A loop methionine, offering a flexible hydrophobic side chain among many charged and polar neighbours, is the most distinctive residue of this site on an Ig-like C2-type domain of human interleukin-1 receptor accessory protein.

Target sequence: PPVIHSPNDHVVYEKEPGEELLIPCTVYFSFLMDSRNEVWWTIDGKKPDDITIDVTINESISHSRTEDETRTQILSIKKVTSEDLKRSYVCHARSAKGEVAKAAKVK

The starting design is a helical minibinder of 64 residues: DRLREALRDFPPARLESDRRYLRQRIREVAEAEARGKNRERYANERRRLERRLRAVEEELARRQ

This is the structural model for those sequences.
Amino acid sequence: PPVIHSPNDHVVYEKEPGEELLIPCTVYFSFLMDSRNEVWWTIDGKKPDDITIDVTINESISHSRTEDETRTQILSIKKVTSEDLKRSYVCHARSAKGEVAKAAKVK
Amino acid sequence: DRLREALRDFPPARLESDRRYLRQRIREVAEAEARGKNRERYANERRRLERRLRAVEEELARRQ
Repeated sequence: PPVIHSPNDHVVYEKEPGEELLIPCTVYFSFLMDSRNEVWWTIDGKKPDDITIDVTINESISHSRTEDETRTQILSIKKVTSEDLKRSYVCHARSAKGEVAKAAKVK
Repeated sequence: DRLREALRDFPPARLESDRRYLRQRIREVAEAEARGKNRERYANERRRLERRLRAVEEELARRQ
């Protein structure tokens, strides 16, 4: 199954209203698990495209010499509101071998 | 490249399954791209999937 390196239990994203919130969803895939690799964010259980909040997703994909793949989706809210700090931000990953998810700790 | 090299070791059934998956996934991503939100991200993903589909199709053709 994929391995979510970020978000993790050791990092808490503490913000004040008006600050920028950046949360990476960084996921390691074995290259041999291949075409089915998928990473996505949900916010309060909805995909970012389906909510009205001004959220940007920036994605990068890197490959190692061992044919592994790391995909990162950075969730960005330029100026968070008090309501945004109370939302649930969950990083999801799926491959042919399984699906995992990890919630970011935001306060 | 490393992708094409790795695909030479895939069983034919896996290549065919990947081709079906990639074709469907590309359609889904193109629909999301057309909706306009996050268009650049979806276009990048579509291009990545298309490159992989081409590699899979090339390997299937090579085996014929």

All structures here are computed, and each outcome comes from comparing modelled interfaces, with nothing measured. Each round makes its replacements in the baseline, the best binder up to that point.

## Round 1: position 18

D to Y at position 18 is predicted to impair binding. The replacement puts a large aromatic ring where the binder's second helix has a short acid. Neither version can be placed reliably on the target, so contacts cannot explain the result. The starting design remains the baseline.

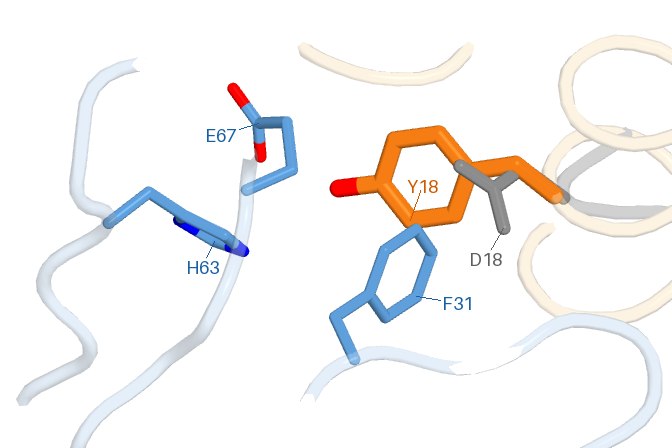
D to Y at position 18 near target F31, H63 and E67, with the old binder laid onto the new pose, the old side chain gray, the new one orange and target residues blue. Throughout, dashed lines are the polar contacts of just the one model drawn; some don't hold up in repeat predictions, and the text doesn't count them.

## Round 2: positions 3 and 14

Together, L to W at position 3 and R to Y at position 14 weaken predicted binding. They add aromatic bulk to the first and second helices and remove a positive charge. The binder's placement is still too uncertain to interpret, and both are dropped.

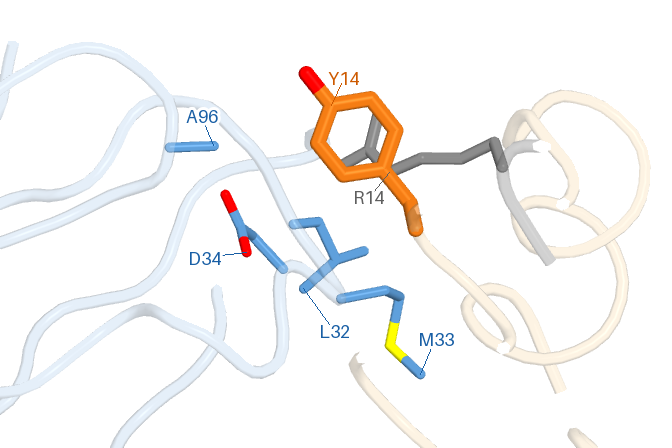
R to Y at position 14, with target L32, M33, D34 and A96.

## Round 3: position 37

K to R at position 37 leaves predicted binding about the same. This loop position keeps its positive charge, and the binder still has no dependable orientation. The baseline retains lysine.

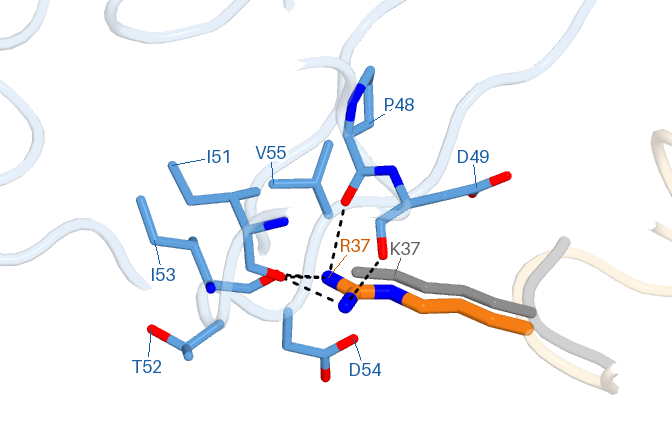
K to R at position 37, with target P48, D49 and I51 through V55.

## Round 4: positions 32 and 49

A to R at position 32, with L to K at position 49, is predicted to improve binding greatly. A credible complex now emerges. On the second helix, binder R32 forms salt bridges with target D49 and D50 and rests against D49 and K47, despite sharing the latter's charge. On the third helix, binder K49 pairs with target E38, though it also lies near the positive target R71.

Matching two acidic parts of the target plausibly settles the binder's orientation, but neither replacement can be credited separately. Both enter the baseline.

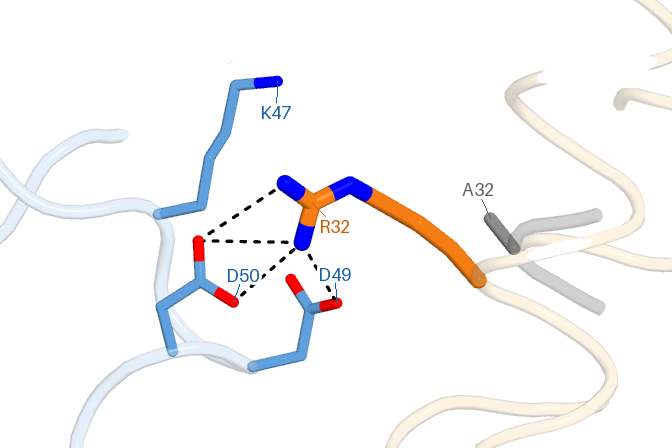
A to R at position 32, with target K47, D49 and D50.

## Round 5: positions 38 and 52

N to D at position 38 and R to W at position 52 are predicted to impair binding. In the binder's loop, N38 hydrogen bonds to the backbone of target V55 and I57 and lies against T56 and I57, whereas aspartate only grazes I57. On the third helix, tryptophan gives up arginine's hydrogen bonds to target S35 and the M33 backbone, and lies across M33, D34 and S35.

Aspartate lacks asparagine's amide donor, which may explain the loop's lost grip, although the two effects are not separated. Neither replacement is kept.

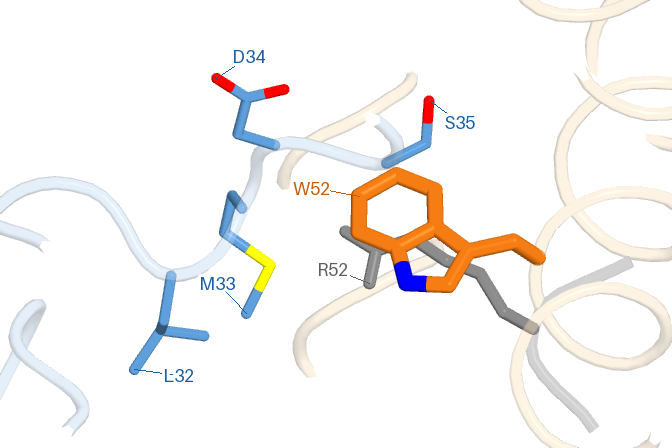
R to W at position 52, with target L32, M33, D34 and S35.

## Round 6: positions 21 and 35

With Y to D at position 21 and R to Y at position 35, predicted binding falls sharply. Both sit on the second helix. In the baseline, binder Y21 leans on target S35 and R36 and hydrogen bonds to E38, while binder R35 forms salt bridges with target D49 and D50.

The variant has no reliable placement. Putting an acid near target E38 and removing a partner for the two aspartates could both contribute. The baseline stands.

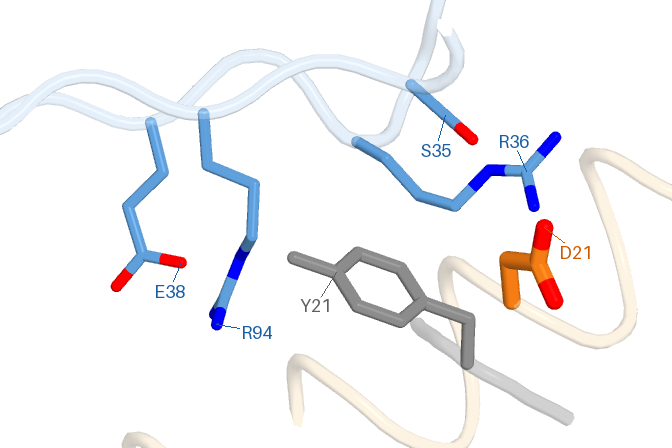
Y to D at position 21, with target S35, R36, E38 and R94.

## Round 7: positions 14 and 45

R to L at position 14, alongside E to Y at position 45, is predicted to impair binding severely. Binder R14 has a salt bridge to target D34 that leucine cannot make. Binder E45, on the third helix, sits near the like-charged target E38, so removing its charge might seem helpful, yet the complex becomes uncertain. The lost bridge, the tyrosine's bulk or both may be responsible. The pair is discarded.

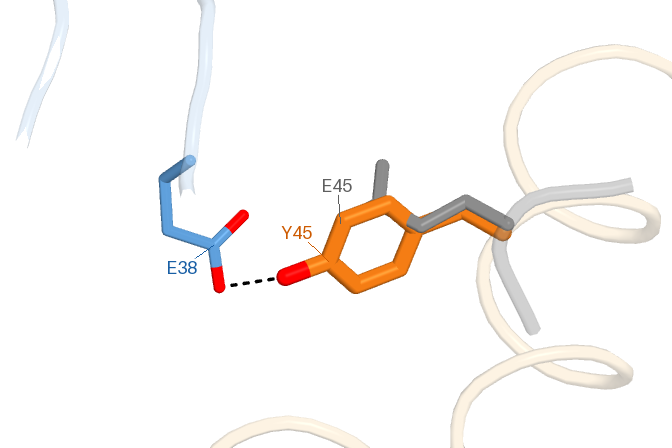
E to Y at position 45, with target E38.

## Round 8: positions 32 and 41

R to A at position 32 and R to F at position 41 make little difference to predicted binding. Alanine loses the salt bridges to target D49 and D50 and only brushes D49. On the third helix, phenylalanine trades arginine's bridge to target E59 for packing that extends from I57 to E59 and Q73.

Either the broader packing offsets the lost charge pairs, or binder R32 matters less than its contacts suggest. The baseline keeps both arginines.

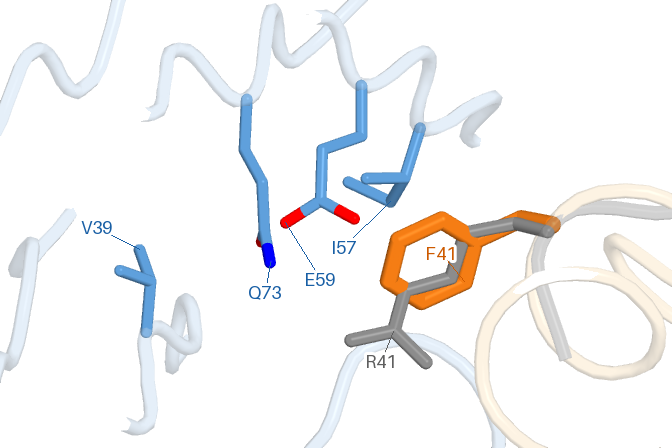
R to F at position 41, with target V39, I57, E59 and Q73.

## Round 9: positions 32 and 38

R to H at position 32, combined with N to M at position 38, brings a large predicted loss of binding. Histidine scarcely reaches target D49 and loses the salt bridges. Methionine touches target P48, D49 and I57 but makes none of asparagine's backbone hydrogen bonds. Binder Y21 also loses its bond to target E38.

Since losing binder R32 is tolerated in round 8, suspicion falls on position 38, as in round 5, though histidine may carry its own cost. Neither is retained.

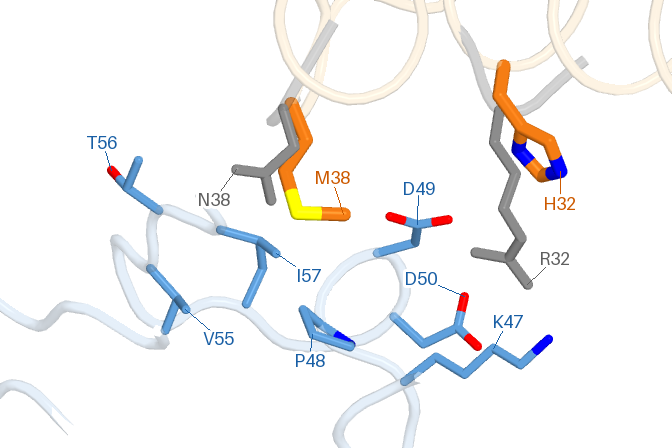
N to M at position 38 and R to H at position 32, with target K47 through D50 and V55 through I57.

## Round 10: positions 14 and 32

R to N at position 14 and R to A at position 32 are predicted to impair binding greatly. They remove the arginines that pair with target D34 and with target D49 and D50, and the binder no longer docks convincingly.

Both rounds that take R14 from a docked binder fare very badly, which suggests that its charge helps, though each includes a second replacement. The baseline is unchanged.

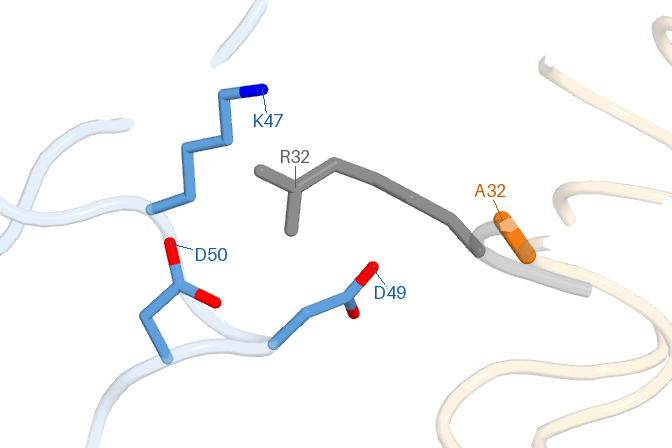
R to A at position 32, with target K47, D49 and D50.

## Round 11: positions 41 and 52

After R to A at position 41 and R to H at position 52, modelled binding is weaker. Alanine still meets target I57 but loses the salt bridge to E59. Histidine stays against target M33 and S35 without arginine's hydrogen bonds. The binder's loop also loses bonds to the backbone of target P48 and I57.

These smaller side chains appear to surrender polar contacts without adding packing of their own. Both are set aside.

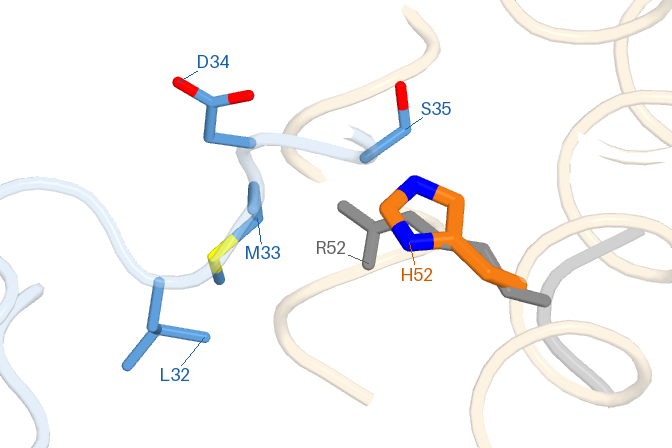
R to H at position 52, with target L32, M33, D34 and S35.

## Round 12: positions 41 and 52

R to L at position 41, with R to W at position 52, is predicted to improve binding. Leucine gives up the salt bridge but fits against target I57 and E59. Tryptophan again exchanges hydrogen bonds for coverage of target M33, D34 and S35. Elsewhere, binder E45 gains a salt bridge to target R71 and binder K49 a bond to the target S35 backbone, while binder Y21 loses its bond to target E38.

The same tryptophan appears in the setback of round 5, so the difference presumably comes from adding leucine, preserving binder N38, or both. The two replacements join the baseline.

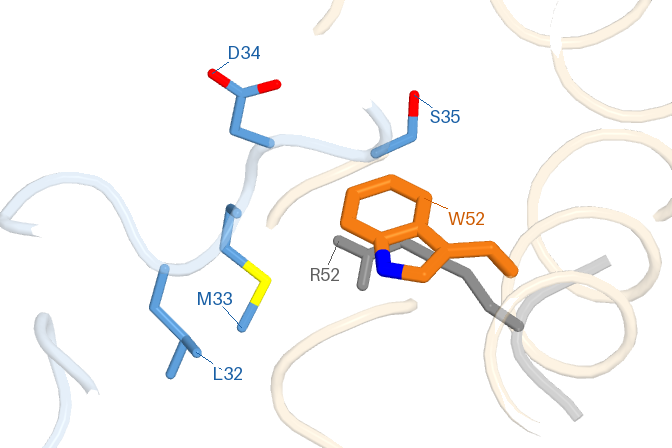
R to W at position 52, with target L32, M33, D34 and S35.

## Round 13: position 52

W to F at position 52 strengthens predicted binding. Phenylalanine covers the same target residues, M33, D34 and S35. Binder F10 regains contact with target F31, while binder D18 loses a salt bridge to target R36.

This lone replacement isolates a preference for phenylalanine over tryptophan. The smaller ring may sit more easily against the target loop, though the contacts do not establish why. It is carried forward.

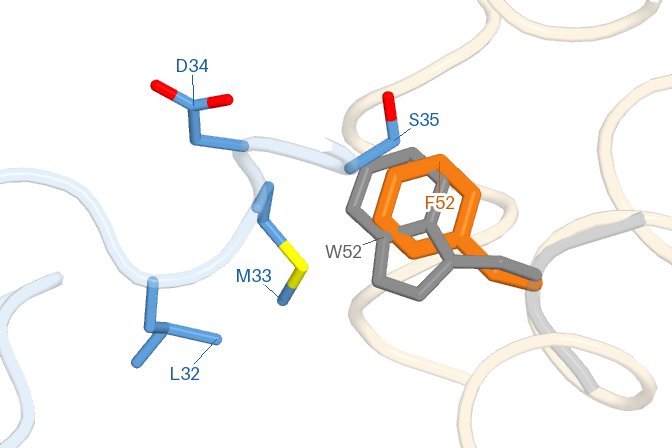
W to F at position 52, with target L32, M33, D34 and S35.

## Round 14: positions 18 and 37

D to I at position 18 and K to R at position 37 are predicted to impair binding. Isoleucine cannot reproduce aspartate's hydrogen bond to target S35 and makes only slight contact there. Arginine preserves lysine's bonds to the backbone of target P48, I51 and I53 but loses its packing against P48. Binder S17 also loses its bond to target R36, and binder F10 its contact with target F31.

Disturbed polar contacts around target S35 are a plausible cause, though the arginine may share the blame. Neither is adopted.

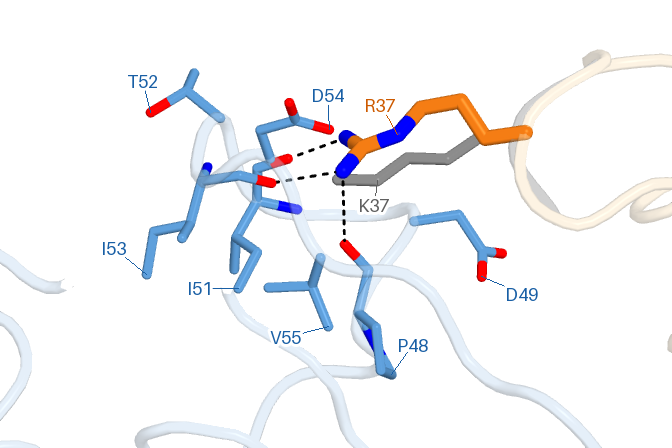
K to R at position 37, with target P48, D49 and I51 through V55.

## What the predictions favor

The best design overall comes from round 13: DRLREALRDFPPARLESDRRYLRQRIREVAEREARGKNRELYANERRRKERFLRAVEEELARRQ

It is predicted to bind far better than the start, with a confidently modelled interface. It carries A to R at position 32, R to L at position 41, L to K at position 49 and R to F at position 52.

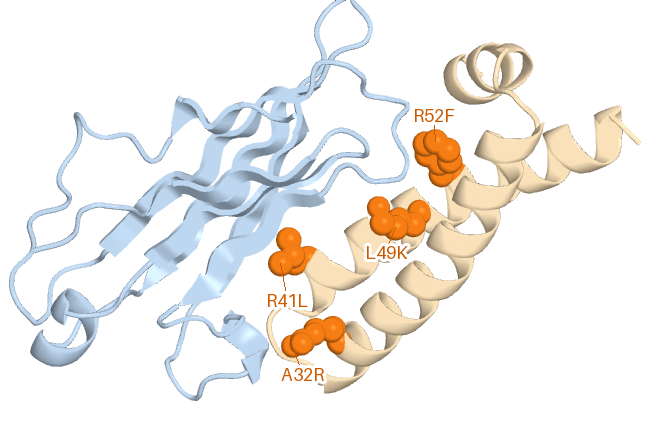
The final complex, with the target pale blue, the binder pale orange and side chains that differ from the start as orange spheres.

The predictions favor positive charge facing the target's acids: binder R32 and R35 meet target D49 and D50, binder R25 meets target E38, and binder R48 meets target E59. Binder K49 arrives with the large gain and is worth keeping, while R32 is dispensable in at least one combination.

They also favor moderate hydrophobic bulk on the third helix. Binder L41 accompanies a gain beside target I57, and the clearest evidence supports F52 over tryptophan against target M33, which binder L3 and A6 also touch. Hydrogen bonding completes the interface: binder K37 and N38 hold the target backbone, and binder S17 and D18 engage target R36 and S35, where binder Y21 adds its ring.

The changes to avoid are replacing binder N38 with aspartate or methionine, putting a bulky side chain at position 18, shrinking positions 41 and 52 to alanine and histidine, and removing Y21 and R35 together. Replacing binder R14 also looks risky, although its salt bridge is not among the final contacts. Most of these cautions rest on paired replacements, so the share belonging to each residue remains an inference.